# Reworking an antibody Fv against a bacterial DUF1820 protein

The starting design is an antibody Fv of 226 residues, and modelling finds no convincing way to seat it on its target, a bacterial DUF1820 domain-containing protein. All structures and binding effects here are computed, and none is measured.

Target: MSKPRQIYKVIFLNNGKVYELYASHIYQSELYGFIEVEAFLFGERAQMVVDPSEERLKNEFAGVQRSFIPLHAVIRIDEVEKEGISKISEAGGSNVSAFPMPLGPGGKKS

Starting Fv: VH: EVQLVESGGGLVQPGGSLRLSCAASEISFSNSTIRWVRQAPGKGLEWVSDIFYRGTTRYADSVKGRFSISRDNSKNTMYLQMSDLRAEDTAVYYCARGQITPLFALAVWGQGTTVTVSS VL: DIQMTQSPASLSASVGDRVTISCQASQDILYFLNWYQHKPGRAPKLLIFDASRLHTGVPSRFSGSGSGTHFTLTISSLQPEDIATYYCLQLGSKTLTFGGGTKVEIK

Here is the predicted structure of the unmutated complex.
């Protein structure tokens, strides 16, 4: 009996924007500090998808076989039952934290 | 629940060879990075080797050239072929798997299999 | 390779005591550090990942802190079942390195 297809929702910060994408394959990269995301899922509906964000993302990732995403930029990864609509949004006025960073106040930048 | 089961441990003479297996149930091995970690008697944990989802392998310096890791995704099994075994390779060998959540931490471990290298 | 220096190598404490274990990395590993509990005859158990995040099912008396090169594991109120050896593990480089371990005993 074949196993169900895995679907992952990946939320990450890139260039001041929050990306929410769906993919079937995520791996720990042999490149230190990265994850690899491949097999991006954009709706294969017979009807036109009305979401402009998903169309922009579909175009941005057209021809991309694999993305290497810095682990510190990853906000969240969920295993989900069904793919949703991919989204891109501004990070907003408040910070969107992916992972703890070296502390700023008494902490020393390096 | 995910279970990892190591096997193939035993007594072997110095210079000998042994093949360890790590079998998984309930999940696909094909998307996983699988690792071997060992503990010699009276010593701490030591990373030995791992194999990435695409088959790329890494080895600790102490075993490089002597150990070979491989996987057979159709059998959900990882192997560690050990050659030119030395007394310092005596240890309990664990296989462990990173999960995507929590972010590739080694959260799933087997019970270990014991390798003894002795005259 | 990254060197991981863990201290103390062993400690004895009373039930209810606060226990702190530290790890020092030879270079900046950001927050790529996990803590494990290992009891004889059992598999290692993940306690803390990414320096400070509590793994599901781990009692809240365990906590982790730190980033960069210095990290701590704290047990706020030691319990009898916490007798074990504790290890840090760095995952921030091409290789994985465990600390030397800290054996925790009850007086």
């Amino acid at each position: 009996m074949s196993k169900p297809r895995q679907i992952y929702k990946v939320i990450f910060l890139n260039n001041g924007k929050v990306y929410e994408l769906y993919a079937s394959h995520i791996y720990q990269s042999e490149l230190y500090g990265f994850i690899e995301v491949e097999a991006f899922l954009f709706g294969e509906r017979a009807q036109m998808v009305v979401d402009p964000s998903e169309e922009r993302l579909k175009n941005e990732f057209a021809g991309v076989q694999r993305s290497f995403i810095p682990l510190h930029a990853v906000i969240r990864i969920d295993e989900v039952e069904k793919e949703g609509i991919s989204k891109i949004s501004e990070a907003g006025g408040s910070n969107v934290s992916a992972f703890p960073m070296p502390l700023g106040p008494g902490g020393k930048k390096s | 629940e995910v279970q990892l089961v190591e096997s193939g441990g035993g007594l072997v003479q110095p210079g000998g060879s042994l093949r360890l297996s790590c079998a998984a149930s309930e999940i696909s091995f094909s998307n996983s990075t699988i690792r071997w970690v060992r503990q010699a008697p009276g010593k701490g944990l030591e990373w030995v080797s791992d194999i990435f989802y695409r088959g790329t392998t890494r080895y600790a310096d102490s075993v490089k050239g002597r150990f070979s890791i491989s996987r057979d995704n159709s059998k959900n099994t990882m192997y560690l072929q050990m050659s030119d075994l030395r007394a310092e390779d005596t240890a309990v060998y664990y296989c462990a798997r990173g999960q995507i959540t929590p972010l590739f931490a080694l959260a799933v471990w087997g019970q270990g299999t014991t390798v003894t290298v002795s005259s | 390779d990254i060197q991981m220096t863990q201290s103390p190598a062993s400690l004895s404490a009373s039930v209810g005591d606060r226990v702190t274990i530290s790890c020092q990395a030879s270079q900046d590993i950001l927050y790529f550090l996990n803590w494990y509990q290992h009891k004889p005859g059992r598999a290692p158990k993940l306690l803390i990942f990414d320096a400070s995040r509590l793994h599901t099912g781990v009692p809240s008396r365990f906590s982790g802190s730190g980033s960069g090169t210095h990290f701590t594991l704290t047990i706020s109120s030691l319990q009898p079942e916490d007798i074990a050896t504790y290890y840090c593990l760095q995952l921030g480089s091409k290789t994985l390195t465990f600390g030397g371990g800290t054996k925790v005993e009850i007086k």

Residues are numbered sequentially along each chain rather than by an antibody scheme. Each step modifies the reference, meaning the best design so far, and is compared with it.

## CDR-H2, CDR-H3 and their neighbours

When you put heavy-chain Phe52 to Tyr and Phe104 to Lys into the binder, along with light-chain Gly92 to Phe and Ser93 to Ala, predicted affinity falls. Neither version docks reliably, so contacts cannot explain the drop. The starting design remains the reference.

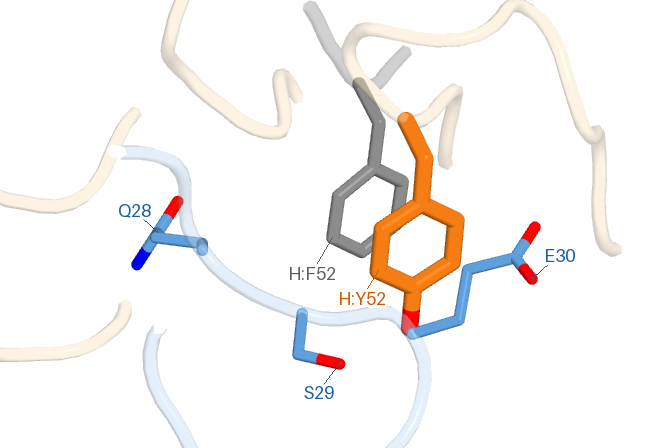
Heavy-chain Phe52 to Tyr near target Gln28, Ser29 and Glu30, with the old side chain gray, the new one orange and target residues blue. These views use one predicted model apiece and draw its polar contacts as dashes; a bond that most other predictions lack is treated as absent in the text.

Introduced together, heavy-chain Ile34 to Leu, Tyr53 to Arg and Phe104 to Leu, plus light-chain Lys94 to Glu, improve predicted binding. A defined pose appears. Heavy-chain Arg53 lies against target Tyr27 and forms salt bridges with Glu36 and Glu38, a charge match that plausibly outweighs the nearby target Arg66. Heavy-chain Leu104 meets target Gln28 and Leu71, light-chain Glu94 rests on target Tyr32, and heavy-chain Leu34 makes no lasting contact. All four swaps carry forward.

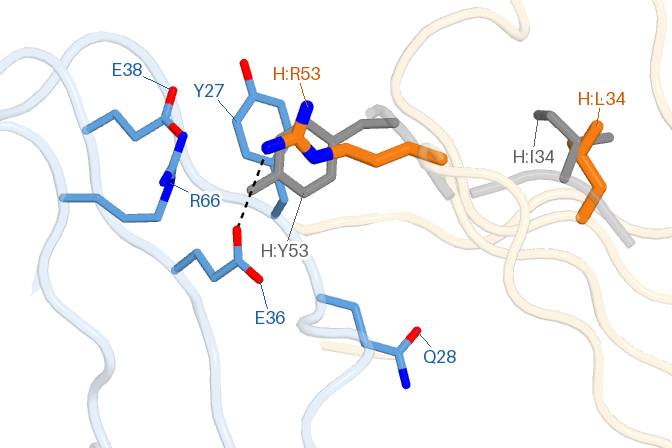
Heavy-chain Tyr53 to Arg and Ile34 to Leu, with target Tyr27, Gln28, Glu36, Glu38 and Arg66.

Following heavy-chain Gly98 to Leu and light-chain Phe32 to Leu, predicted affinity increases. Heavy-chain Leu98 reaches target Gln28, which glycine did not. The smaller light-chain Leu32 gives up contact with target Leu71, while light-chain Tyr31 gains a hydrogen bond to that residue's backbone, perhaps because it has more room. This becomes the reference.

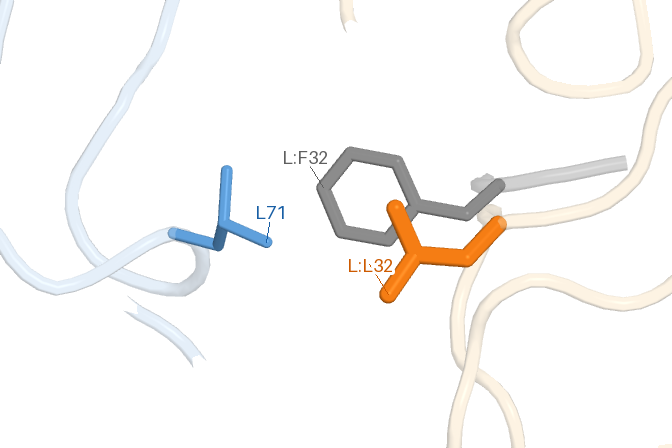
Light-chain Phe32 to Leu beside target Leu71.

## CDR-H3 and the target's strands

With heavy-chain Thr33 to Ile and Thr101 to His in place, plus light-chain Ser93 to Trp, predicted binding is weaker. Heavy-chain Thr101 nestles against target Tyr8, Ile77 and Asp78 and hydrogen-bonds to Glu79; histidine keeps none of this. Heavy-chain Ile33 touches target Gln28 but lacks the hydroxyl to bond with it. The pose moves, and light-chain Trp93 loses serine's backbone hydrogen bond to target Tyr32. Any of these losses could matter, and the swaps are dropped.

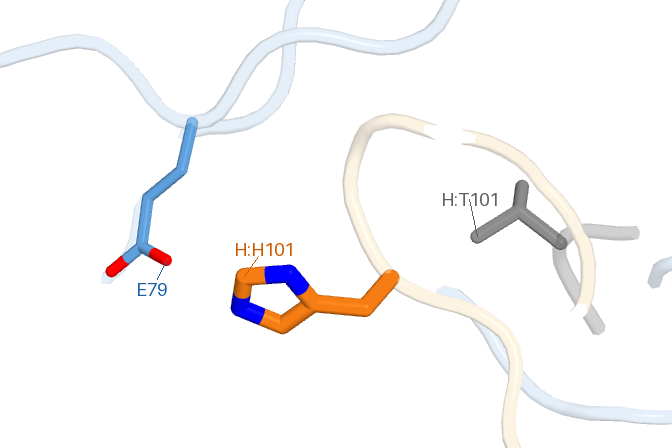
Heavy-chain Thr101 to His near target Glu79, with the old binder overlaid on the new pose.

When you put in heavy-chain Thr101 to Met and light-chain Ser93 to Thr, expected affinity falls. Light-chain Thr93 keeps the backbone bond to target Tyr32. Heavy-chain Met101 still covers target Tyr8, Ile77 and Asp78 but loses the hydrogen bond to Glu79, suggesting that a small polar residue fits better here. The reference stands.

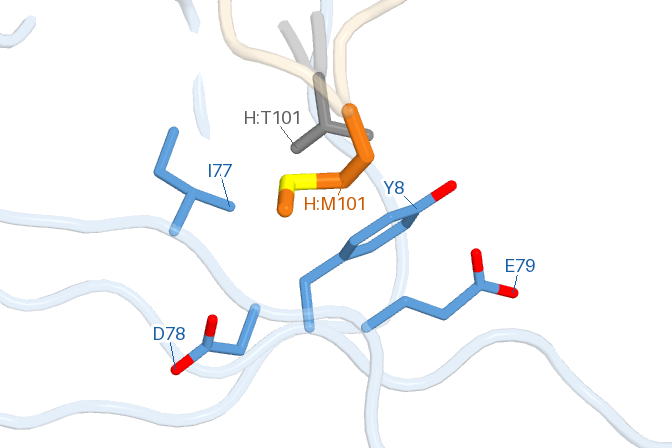
Heavy-chain Thr101 to Met, with target Tyr8, Ile77, Asp78 and Glu79.

Once introduced, heavy-chain Leu104 to Ile and light-chain Tyr31 to Ser improve modelled binding. Locally, both lose contacts. Heavy-chain Ile104 keeps target Leu71 but not Gln28, and light-chain Ser31 only grazes target His72, whereas tyrosine bonded to the backbone of Leu71 and Val74 and touched Phe99 and Pro100. The gain may come from the Fv settling differently: heavy-chain Asp50 and Phe52 now engage target Tyr32, and heavy-chain Arg54 pairs with target Glu38. Both swaps stay.

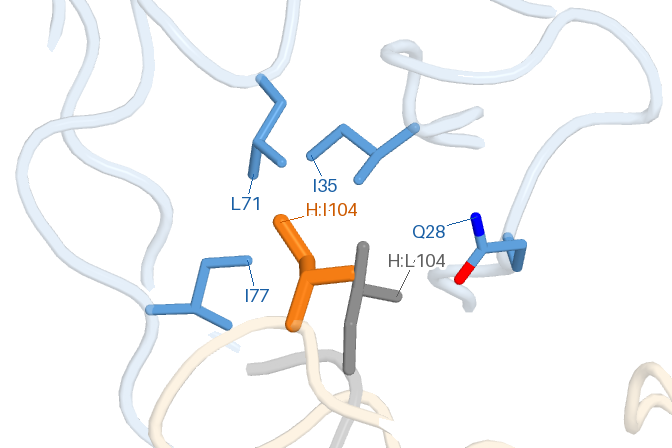
Heavy-chain Leu104 to Ile, with target Gln28, Ile35, Leu71 and Ile77.

## CDR-H2, the target's Glu30 loop and the flanking contacts

After heavy-chain Arg54 to Lys and Arg58 to Tyr, with light-chain Leu30 to Phe and Gly92 to Phe, predicted affinity increases. Heavy-chain position 54 trades salt bridges to target Glu30, Glu36 and Glu38 for a backbone hydrogen bond to Glu30, and escapes the like charge of target Arg66. In the shifted pose, heavy-chain Arg53 and Thr56 also bond to Glu30 through their backbones, although heavy-chain Tyr58 loses arginine's bond to its backbone.

Light-chain Phe30 adds contact with target His72, while light-chain Phe92 only brushes the target. Cradling Glu30 may be worth more than extra salt bridges, but no swap is isolated. This is the new reference.

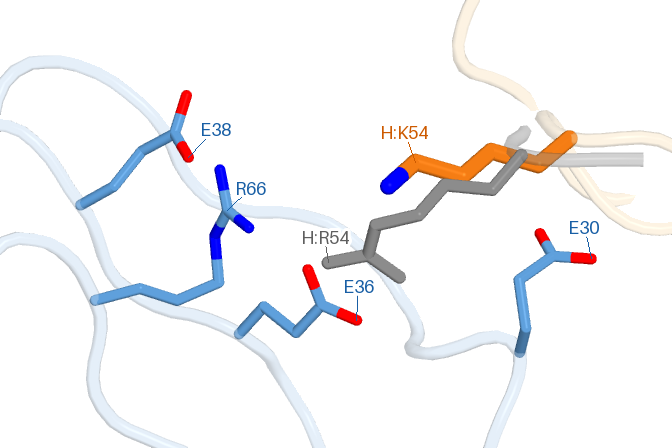
Heavy-chain Arg54 to Lys, with target Glu30, Glu36, Glu38 and Arg66.

With heavy-chain Arg53 to Trp and Lys54 to Arg, plus light-chain Arg53 to Phe and Glu94 to Pro, predicted binding is much weaker. No reliable pose survives. Tryptophan cannot replace the salt bridge from heavy-chain Arg53 to target Glu36, and its bulk may disturb the loop holding Glu30. The set is discarded.

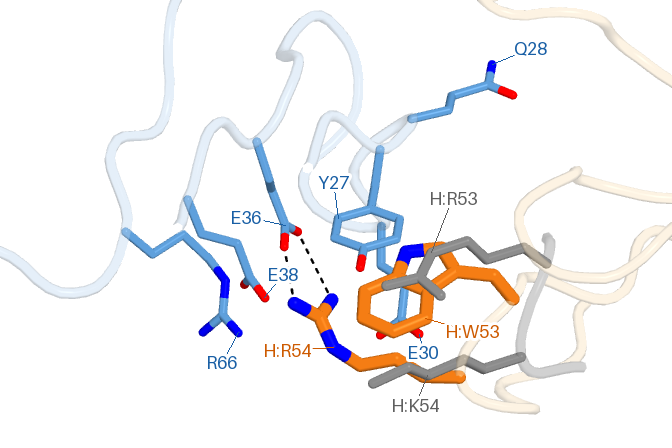
Heavy-chain Arg53 to Trp and Lys54 to Arg, with target Tyr27, Gln28, Glu30, Glu36, Glu38 and Arg66.

When you make heavy-chain Gly55 to Ser, Tyr58 to Ser and Leu103 to Phe, along with light-chain Leu54 to Phe, predicted affinity falls sharply. The pose shifts, and heavy-chain Arg53, Lys54 and Thr56 all lose their backbone bonds to target Glu30. Glycine may permit a turn that serine resists. Heavy-chain Phe103 keeps target Val74 but loses leucine's contacts with Ile75 and Arg76, and the other new side chains make no lasting contact. Nothing carries forward.

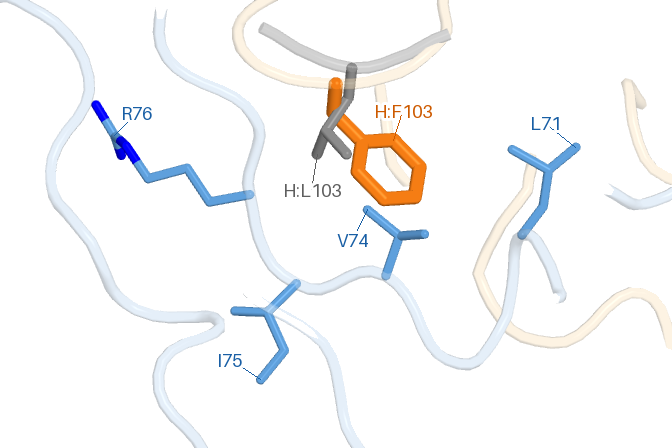
Heavy-chain Leu103 to Phe, with target Leu71, Val74, Ile75 and Arg76.

Introducing light-chain Leu32 to Phe and His55 to Tyr impairs predicted binding. By now light-chain Leu32 touches target Leu71 and His72, and phenylalanine does the same; position 55 stays off the target. Heavy-chain Ile100 loses target Ile26, but the contacts explain little. The reference is unchanged.

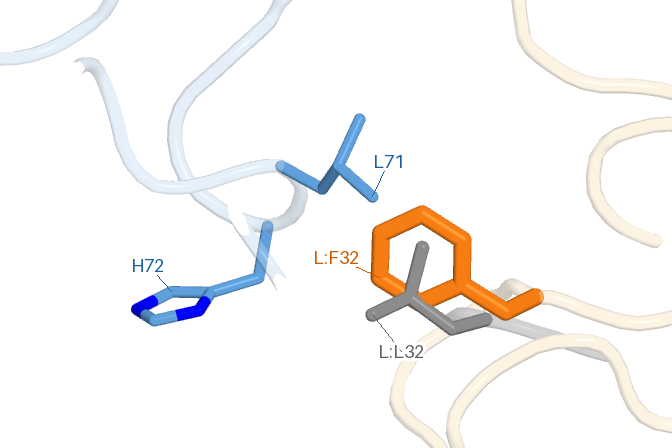
Light-chain Leu32 to Phe beside target Leu71 and His72.

Following heavy-chain Asn31 to Asp, Gly55 to Ser, Thr56 to Gln and Pro102 to Ala, computed affinity decreases steeply. The Fv no longer docks convincingly. In the reference, heavy-chain Thr56 holds target Glu30 with both backbone and side chain, Asn31 touches target Tyr27, and Pro102 bonds backbone to backbone with target Ile77. Altering both Gly55 and Thr56 plausibly undoes the Glu30 cradle, so suspicion again includes the glycine swap. All four are dropped.

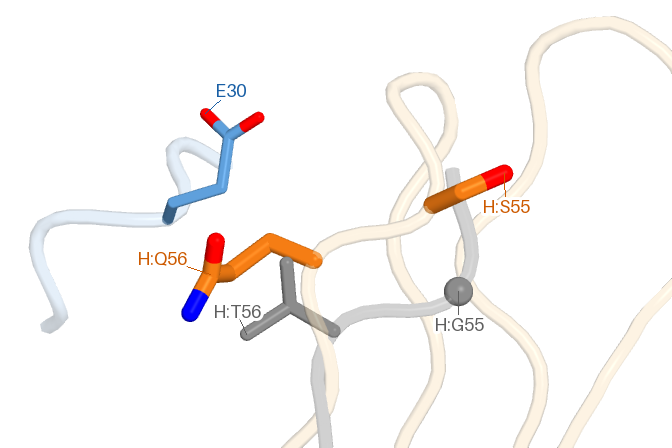
Heavy-chain Thr56 to Gln and Gly55 to Ser around target Glu30.

## Where CDR-H3 meets the light chain

With heavy-chain Ile104 to Leu and light-chain Ser31 to His and Leu91 to His in place, predicted binding is stronger. Heavy-chain Leu104 regains target Gln28 alongside Leu71. Light-chain His31 spans a gap serine left open, touching target His72 and bonding to the Val74 backbone. Light-chain His91 preserves the backbone bond to target Tyr32. As the pose adjusts, heavy-chain Thr101 recovers target Asp78 and Glu79, though some other packing around Gln28 goes. This becomes the reference.

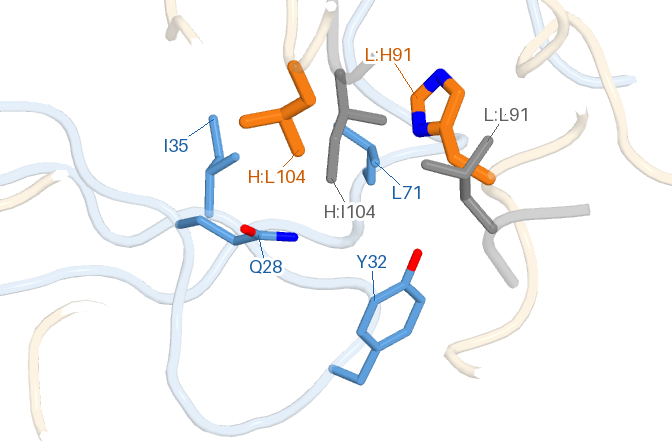
Heavy-chain Ile104 to Leu and light-chain Leu91 to His, with target Gln28, Tyr32, Ile35 and Leu71.

When you put in light-chain His91 to Tyr and Ser93 to Gly, predicted affinity falls a long way. Both positions lose their backbone hydrogen bonds to target Tyr32. Light-chain Tyr91 instead leans on target Leu71, while heavy-chain Leu103 loses Leu71 and Leu104 loses target Gln28. A larger ring and a floppier backbone may together misalign CDR-L3. Neither swap is kept.

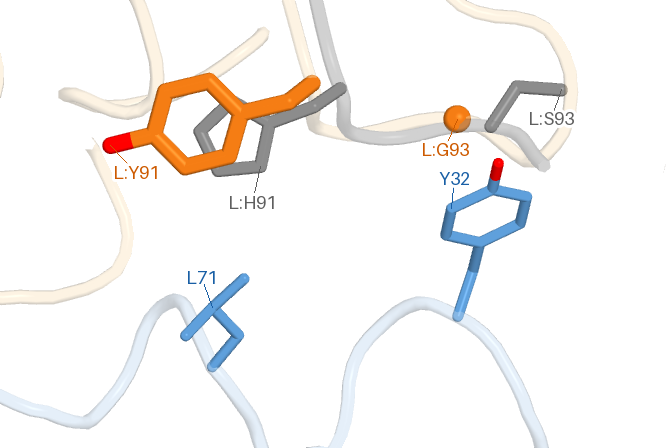
Light-chain His91 to Tyr and Ser93 to Gly, with target Tyr32 and Leu71.

Introduced into this binder, heavy-chain Ser32 to Ala, Pro102 to Leu and Leu106 to Met improve predicted binding. None of these positions has a lasting target contact just before or after, and heavy-chain Thr101 even loses target Glu79, so that bond appears dispensable. The contacts leave the gain unexplained. All three swaps carry forward.

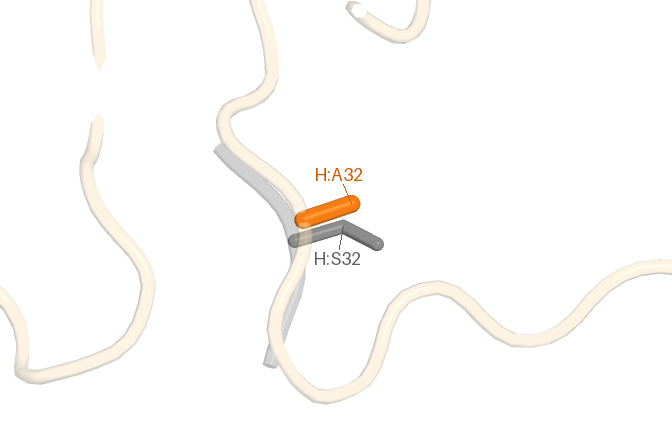
Heavy-chain Ser32 to Ala, with no target residue near enough to draw.

## Around target Tyr32, His72 and Gln28

After heavy-chain Tyr58 to Arg and light-chain Arg53 to Phe and Glu94 to Pro, predicted affinity is roughly maintained. Light-chain Phe53 removes a like-charge pairing with target Arg76 and touches target Pro100 instead. Light-chain Pro94 keeps target Tyr32, while heavy-chain Arg58 loosens tyrosine's contact with it. The reference stays. Since both light-chain swaps are tolerated here, their earlier collapse alongside heavy-chain Trp53 and Arg54 more likely arose in CDR-H2.

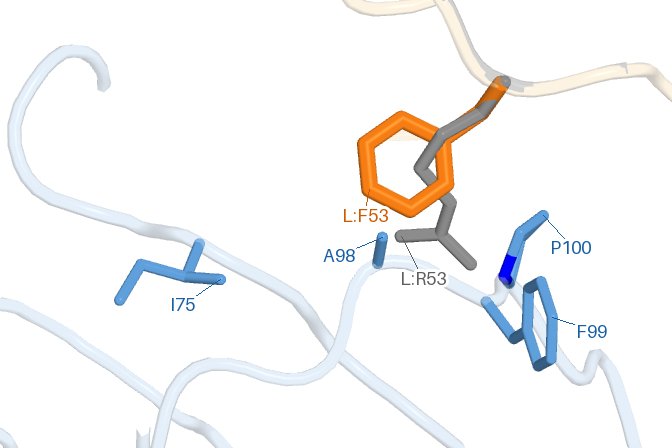
Light-chain Arg53 to Phe near target Ile75, Ala98, Phe99 and Pro100, with the old binder overlaid on the new pose.

With heavy-chain Thr33 to Tyr and light-chain Leu32 to His, modelled binding is weaker. Heavy-chain Tyr33 bonds to the backbone of target Gln28 in place of threonine's bond to the side chain, and heavy-chain Phe52 loses target Ser29. Light-chain His32 keeps target Leu71 and His72. The rings may fit less comfortably, though the contacts change little. Both are dropped.

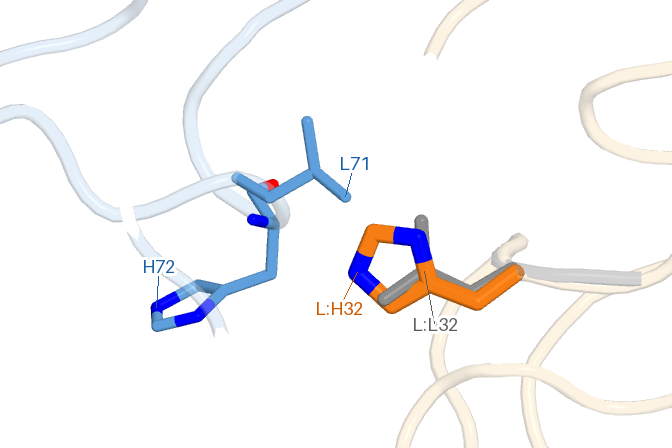
Light-chain Leu32 to His beside target Leu71 and His72, with the old binder overlaid on the new pose.

When you make heavy-chain Thr33 to Ser, Arg53 to Leu and Thr101 to Tyr, plus light-chain Glu94 to Ser, predicted affinity falls. Heavy-chain Ser33 and light-chain Ser94 keep their partners, target Gln28 and Tyr32. Heavy-chain Leu53 retains target Tyr27 and Glu30 but cannot pair with Glu36, and heavy-chain Tyr101 keeps target Ile77 while losing Tyr8 and Asp78. Those losses are the likelier causes. The reference stands.

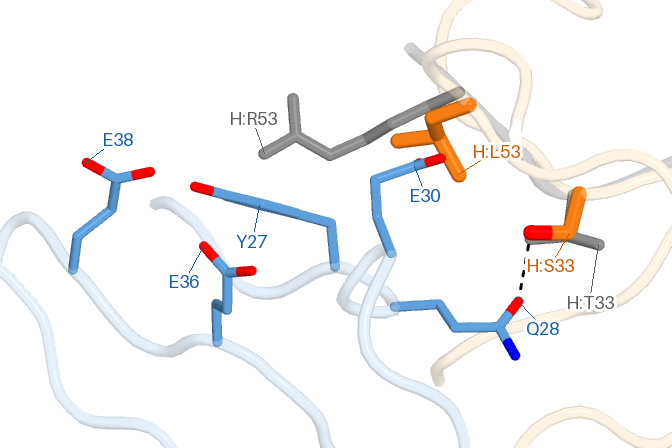
Heavy-chain Arg53 to Leu and Thr33 to Ser, with target Tyr27, Gln28, Glu30, Glu36 and Glu38.

## What this target wants

The best design is the one that gained heavy-chain Ala32, Leu102 and Met106. It has a well-defined modelled interface and is predicted to bind far better than the start.

Final Fv: VH: EVQLVESGGGLVQPGGSLRLSCAASEISFSNATLRWVRQAPGKGLEWVSDIFRKGTTYYADSVKGRFSISRDNSKNTMYLQMSDLRAEDTAVYYCARLQITLLLAMAVWGQGTTVTVSS VL: DIQMTQSPASLSASVGDRVTISCQASQDIFHLLNWYQHKPGRAPKLLIFDASRLHTGVPSRFSGSGSGTHFTLTISSLQPEDIATYYCLQHFSETLTFGGGTKVEIK

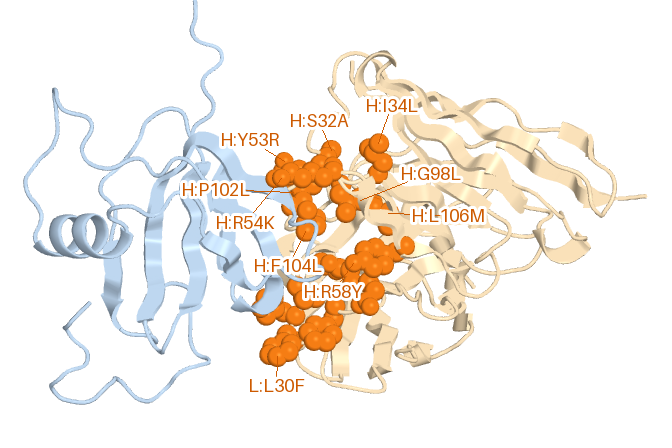
The whole final complex, with the target pale blue, the binder pale orange and side chains that differ from the start as orange spheres.

Because swaps always came in groups, single-position preferences are inferences. On the heavy chain, the predictions favor a CDR-H2 that cradles target Glu30 with the backbones of Arg53, Lys54 and Thr56, with Gly55 in the turn. Position 53 suits a positive charge that reaches target Glu36, and aromatic Phe52 covers the Gln28 to Tyr32 stretch. Small, hydroxyl-bearing Thr33 suits target Gln28. In CDR-H3, aliphatic Ile100, Leu103 and Leu104 cover target Ile26, Ile77 and Leu71, while compact Thr101 fits against Tyr8 and Asp78.

On the light chain, they favor Phe30, His31 and aliphatic Leu32 around target Leu71 and His72, and a CDR-L3 whose backbone at His91 and Ser93 bonds to target Tyr32. Light-chain positions 53 and 94 look more forgiving.

The predictions argue against serine at heavy-chain 55, losing the charge at heavy-chain 53, larger residues at heavy-chain 33 or 101, rings at light-chain 32, and anything that pulls CDR-H2 off target Glu30 or CDR-L3 off target Tyr32.